# A nanobody against an EthD domain protein

The target is an EthD domain-containing protein from the fungal order Mycosphaerellales. Its site combines helices, a strand and neighboring loops, mixing hydrophobic and charged side chains.

Target sequence, possibly one domain of the protein: MASSSSEGAYVTVSYPRTSTLEFNTDYYVNNHLAIVDKHWRQFGLKGWTVVHFPEGDASGQHTQAILHFDNVQQFEKAMAANIPEVMEDLKNYSNELPVRWYGKVLGRSG

Starting nanobody (VHH): EVQLVESGGGLVQAGGSLRLSCAASGFTVGDDVMGWYRQAPGKQRVVVASILIGDITLYPDSVKGRFTISRDNAKNTVYLQMNSLKPEDTAVYYCAKYVDNPLGSSFHWGQGTQVTVSS

Numbering runs sequentially along each chain and follows no antibody scheme. All structures and binding effects described here were computed, and none has been tested by experiment.

In the starting model, the binder's CDR3 lay along target residues Leu97 to Arg100 and reached Glu76. CDR1 also met Leu97, CDR2 covered the target's Glu88, Leu90, Lys91 and Asn95, and the framework touched its Ser19, Thr20, Glu22 and Glu96. In each round, a script made substitutions in the best design so far.

## 1. Pro102→Val

Binder Pro102, in CDR3, rested against the target's helical Glu76. With valine there, the design ranked higher and was carried forward. Valine kept that contact and added target Phe75 and Met79, which suggests that its branched hydrocarbon side chain suited the helix's nonpolar patch.

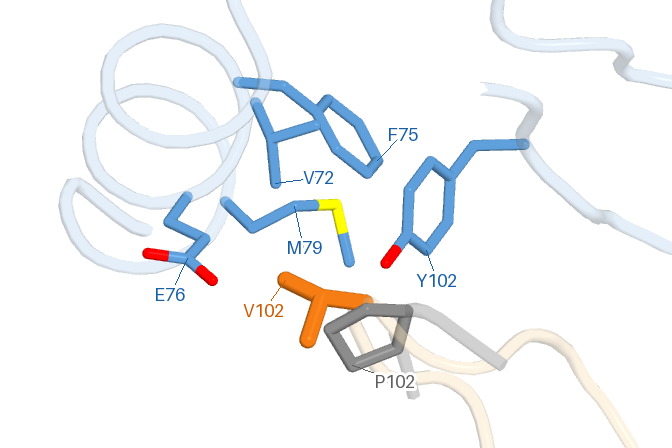
Pro102→Val, with the old side chain in gray, the new in orange, and target residues including Phe75, Glu76 and Met79 in blue. Here and below, any dashes link polar atoms that lie close in one sampled model; some don't hold up in repeat predictions, and the text doesn't count them.

## 2. Asp100→Asn and Leu103→Tyr

In CDR3, Asp100 packed against target Arg100 and formed a salt bridge with it, while Leu103 grazed target Tyr102. The pair was predicted to destabilize the complex and was dropped. Asparagine offered Arg100 only a hydrogen bond, and the new tyrosine remained peripheral. Loss of the charge pair is the likelier cause, although the substitutions were not separated.

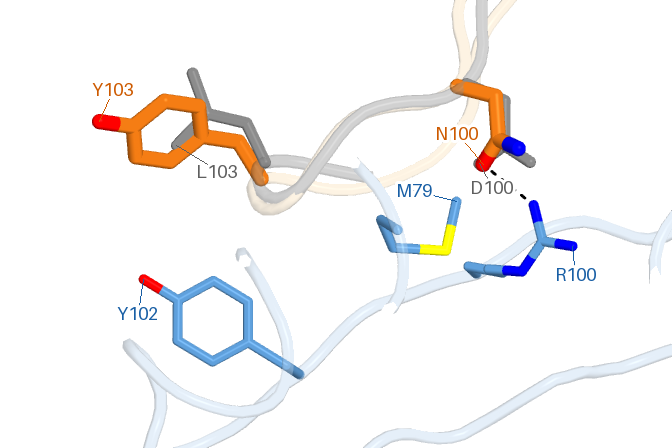
Asp100→Asn and Leu103→Tyr, with target Met79, Arg100 and Tyr102.

## 3. Tyr98→Val, Asp100→Phe and Val102→Met

Binder Tyr98 lay against target Leu97 and hydrogen-bonded to the backbone of Pro98. Further along CDR3, Asp100 paired with target Arg100, and Val102 covered the helical patch. This variant ranked far lower and was discarded. It could not be placed reliably on the target, perhaps because a hydrogen bond and a salt bridge were removed together.

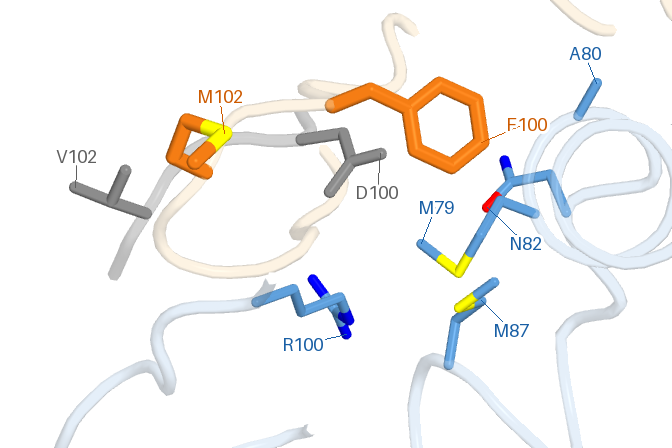
Val102→Met and Asp100→Phe, with the earlier binder overlaid on the new pose and target residues including Met79, Met87 and Arg100.

## 4. Ser105→Thr and Phe107→Tyr

Ser105 of CDR3 touched target Val99 and hydrogen-bonded to the backbone of target Arg100, partly through its own backbone. Binder Phe107 had no lasting contact. Together the substitutions were predicted to stabilize the complex, and both were kept.

Threonine preserved serine's interactions, and Tyr107 stayed off the target. Elsewhere, binder Leu52 now packed against target Leu97, and binder Tyr98 gained a hydrogen bond to Arg100. Threonine favors extended backbones and may have steadied the strand pairing, but its share of the gain is unknown.

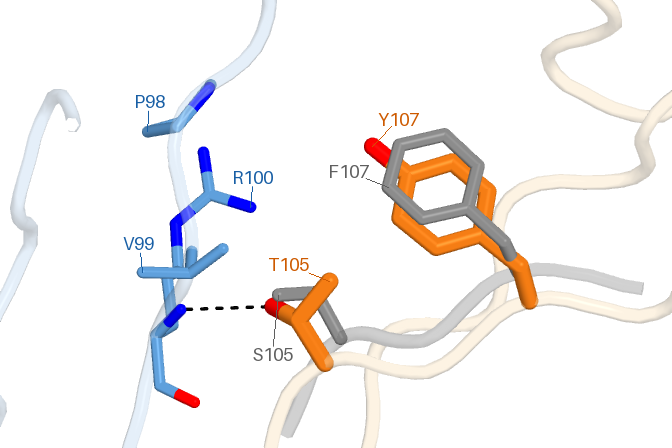
Ser105→Thr and Phe107→Tyr, with target Pro98, Val99 and Arg100.

## 5. Ser50→Gly and Leu52→Val

Both CDR2 residues faced target Leu97, Ser50 marginally and Leu52 closely. The design ranked far lower, and neither change was retained. No dependable binding pose emerged. Shortening both side chains may have uncovered Leu97, and glycine may also have loosened the binder's backbone.

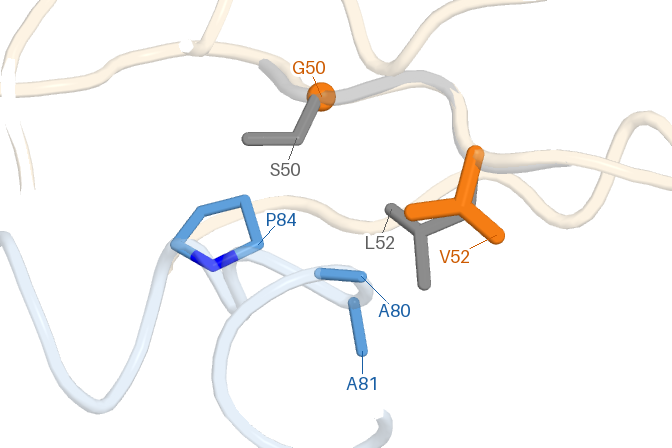
Leu52→Val and Ser50→Gly, with the earlier binder overlaid on the new pose and target Ala80, Ala81 and Pro84.

## 6. Leu52→Lys and Tyr98→Lys

Binder Leu52 and Tyr98 both pressed against target Leu97, and the tyrosine also engaged target Pro98 and Arg100. The lysines were predicted to destabilize the complex greatly and were rejected. The binder's position became uncertain, plausibly because charged groups are costly to bury around a leucine.

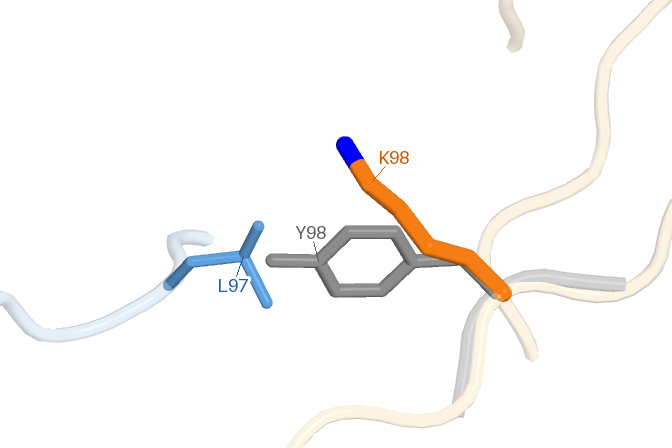
Tyr98→Lys and target Leu97, with the earlier binder overlaid on the new pose.

## 7. Ile56→Glu, Tyr98→Met and Val102→Met

Ile56 of CDR2 lay against target Glu88 and Lys91. In CDR3, Tyr98 held target Leu97, Pro98 and Arg100, while Val102 at this stage touched target Val72 and Glu76. The variant ranked far below the best design so far, which stood. With no trustworthy pose, the cause is unclear; candidates include the lost tyrosine hydroxyl and a new negative charge beside Glu88.

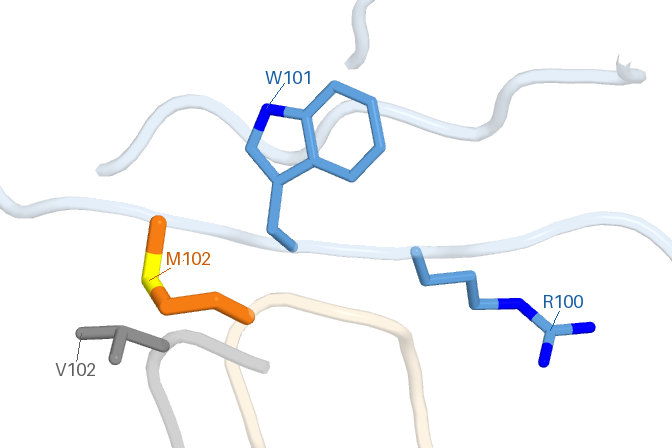
Val102→Met, with the earlier binder overlaid on the new pose and target Arg100 and Trp101.

## 8. Asp31→Thr and Val33→Ile

In CDR1, Asp31 made no persistent contact, and Val33 touched target Leu97. The ranking was essentially unchanged, so the pair was not adopted. Thr31 found no partner, and Ile33 met the same leucine, so its extra carbon apparently added little in this setting.

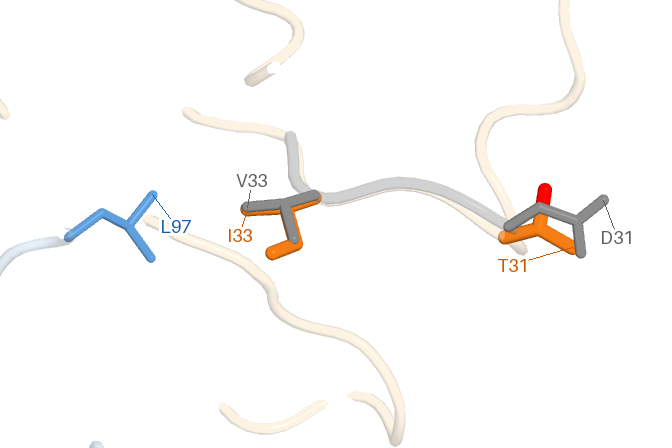
Val33→Ile and Asp31→Thr, with target Leu97.

## 9. Leu52→Ser, Tyr59→Phe and Tyr98→Arg

This round again altered binder Leu52 and Tyr98, both in contact with target Leu97, along with CDR2's Tyr59, which brushed target Asn95. The result ranked far lower and was set aside. The model gave no reliable arrangement of the two proteins. As in round 6, polar replacements probably disrupted the packing around Leu97.

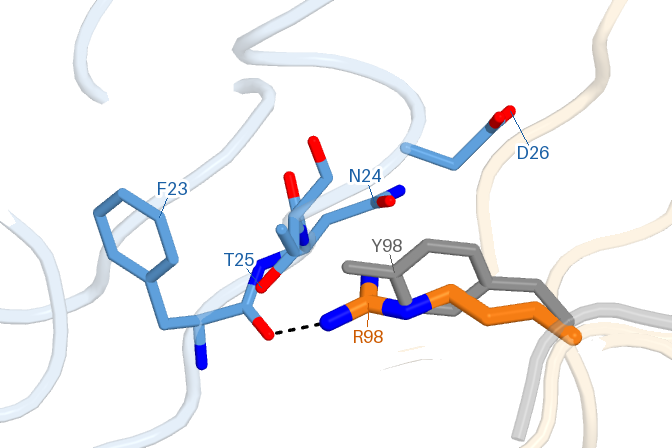
Tyr98→Arg, with the earlier binder overlaid on the new pose and target Phe23 through Asp26.

## 10. Gly54→Lys and Val99→Asp

Neither Gly54 in CDR2 nor Val99 in CDR3 touched the target consistently. Their replacement was predicted to stabilize the complex, giving a new best design so far.

Lys54 packed against target Glu88 and formed a salt bridge with it, whereas Asp99 had no stable partner. Binder Ile53 gained contact with target Met87, Val102 regained target Met79, and binder Asn101 made a backbone hydrogen bond to Arg100, although Tyr98 lost its bond to that arginine. The new charge pair is a plausible explanation, but Asp99 may have helped by reshaping CDR3.

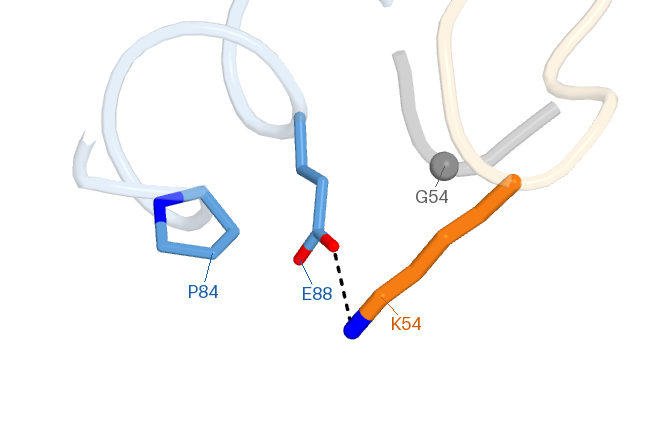
Gly54→Lys, with target Pro84 and Glu88.

## 11. Lys54→Asp and Val102→Tyr

Binder Lys54 paired with target Glu88, and binder Val102 sat against target Glu76 and Met79. Ranking far lower, this variant was abandoned. Its pose was too uncertain to assign contacts. Aspartate would be expected to repel Glu88, and tyrosine may have been too bulky for the helical patch.

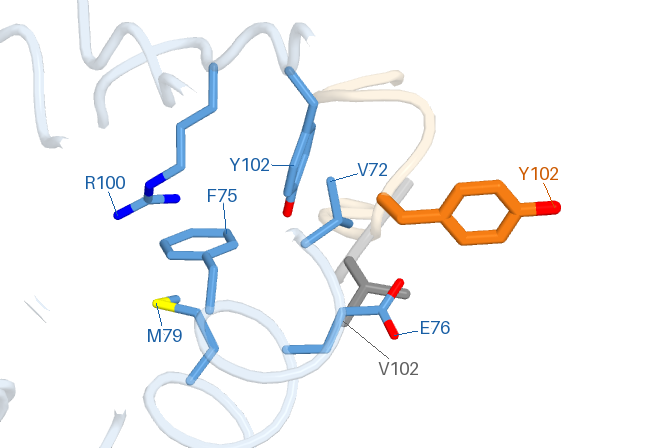
Val102→Tyr, with target residues including Phe75, Glu76 and Met79.

## 12. Val33→Ile, Ile53→Pro and Asn101→Asp

Each CDR received one substitution. Val33 had touched target Leu97, Ile53 had leaned on target Pro84 and Met87, and Asn101 had bonded through its backbone to target Arg100. The combination ranked higher, and all three were carried forward.

Ile33 reached both Met87 and Leu97, Pro53 only skimmed Met87, and Asp101 kept the backbone bond. Binder Val102 also recovered target Phe75. Since Ile33 brought no evident gain in round 8, it may have needed these companions, or the benefit may have come from proline stiffening CDR2 or from added negative charge near Arg100.

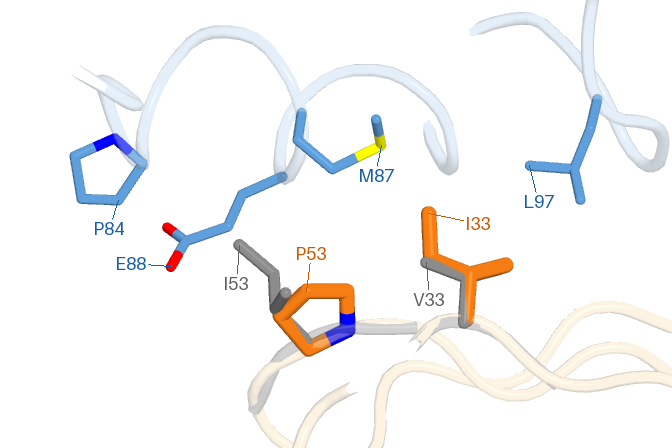
Val33→Ile and Ile53→Pro, with target Pro84, Met87, Glu88 and Leu97.

## 13. Met34→Val, Lys54→Gly and Leu103→Lys

Met34 of CDR1 had no regular target contact, binder Lys54 bridged to target Glu88, and binder Leu103 lightly touched target Tyr102. These substitutions were predicted to destabilize the complex and were not kept. Gly54 lost hold of Glu88, while contacts at the other two positions were unchanged. That points to the salt bridge, though an effect of Val34 within the nanobody cannot be excluded.

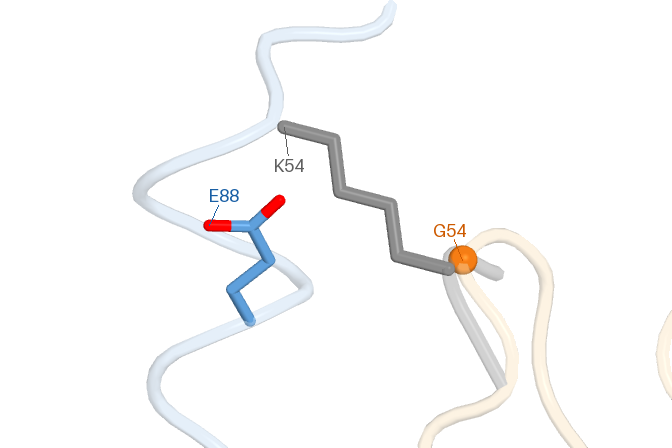
Lys54→Gly, with target Glu88.

## 14. Lys54→Gly, Leu103→Trp and Gly104→Ala

Binder Lys54 was the partner of target Glu88. In CDR3, Leu103 grazed target Tyr102, and Gly104 grazed target Arg100 and Trp101. The design ranked far lower and was dropped. Trp103 packed against Tyr102, but the Glu88 bridge was gone, and Ala104 only brushed Arg100. The fall exceeded that of round 13, which shared Gly54, so the bulkier pair may have strained CDR3.

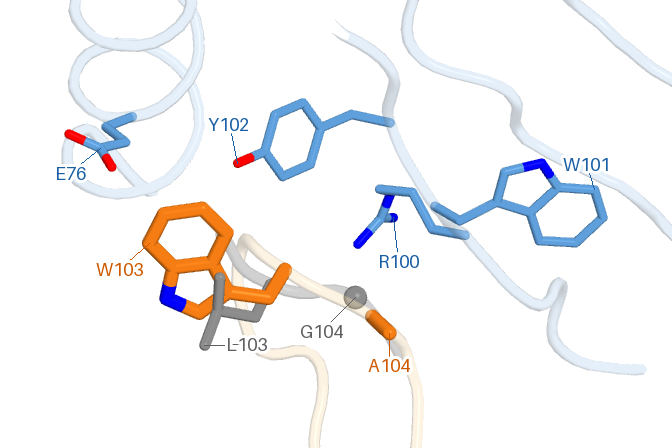
Leu103→Trp and Gly104→Ala, with target Glu76, Arg100, Trp101 and Tyr102.

## 15. Asp100→Lys and Leu103→Arg

Binder Asp100 formed a salt bridge with target Arg100, while Leu103 lay at the fringe of target Tyr102. The substitutions were predicted to destabilize the complex severely, and the previous design remained.

Arg103 gained a salt bridge to target Glu76 and packed against Tyr102, and binder Tyr98 engaged Arg100. However, Lys100 made only a backbone hydrogen bond to that arginine, binder Asp101 lost its own, and Ile33 and Val102 parted from target Met87 and Met79, respectively. Reversing the charge beside Arg100 probably cost more than the new contacts returned.

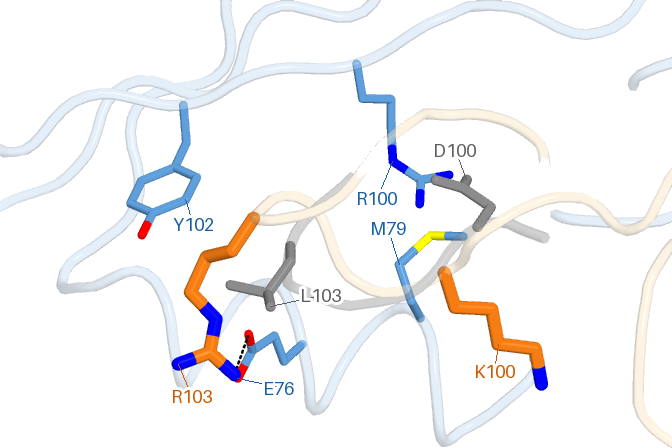
Asp100→Lys and Leu103→Arg, with target Glu76, Met79, Arg100 and Tyr102.

## 16. Thr105→Glu

Thr105 of CDR3 rested on target Val99 and hydrogen-bonded to the backbone of target Arg100. With this single substitution the design ranked far lower, so threonine stayed. No convincing pose remained. Serine and threonine both fitted here, suggesting that this close approach to the strand suits a small hydroxyl side chain better than a long, charged one.

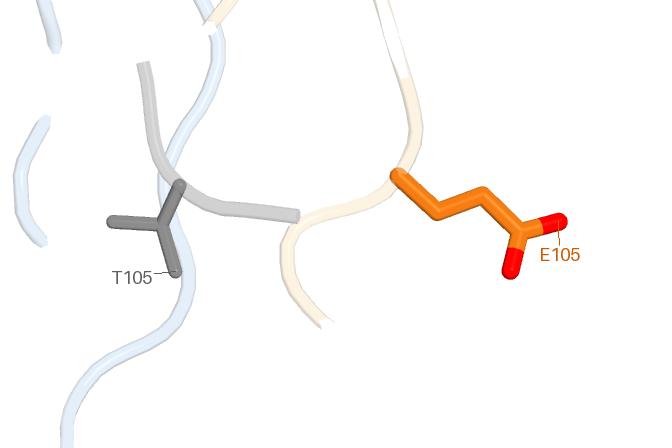
Thr105→Glu, with the earlier binder overlaid on the new pose and no target residue near enough to draw.

## The resulting design

The best design overall came from round 12. It ranked far higher than the start, and its interface was predicted with confidence. It carried Val33→Ile, Ile53→Pro, Gly54→Lys, Val99→Asp, Asn101→Asp, Pro102→Val, Ser105→Thr and Phe107→Tyr.

Final sequence: EVQLVESGGGLVQAGGSLRLSCAASGFTVGDDIMGWYRQAPGKQRVVVASILPKDITLYPDSVKGRFTISRDNAKNTVYLQMNSLKPEDTAVYYCAKYDDDVLGTSYHWGQGTQVTVSS

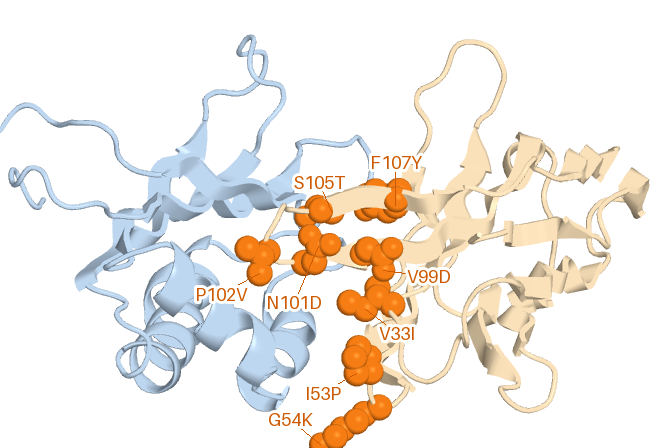
The final complex, with the target in pale blue, the binder in pale orange, and side chains that differ from the start as orange spheres.

## What this target asks of a binder

The predictions favored hydrophobic cover for target Leu97 and Met87, supplied by binder Ile33 and Leu52, with Tyr98 adding both packing on Leu97 and a hydrogen bond to the target backbone. They also favored a compact valine at binder position 102 against target Phe75, Glu76 and Met79, and a small hydroxyl residue at 105 along the strand. Complementary charges accompanied this packing: binder Asp100 for target Arg100, and binder Lys54 for target Glu88. The framework contacts and binder Leu58 persisted but were never varied.

The predictions disfavored glutamate at binder position 105, as well as designs that shrank or charged positions 52 and 98, removed or reversed either salt bridge, or put larger residues at 102. These latter lessons are less certain because they came from combined substitutions. Extra contacts at position 103 did not rescue designs that had lost one of the two charge pairs.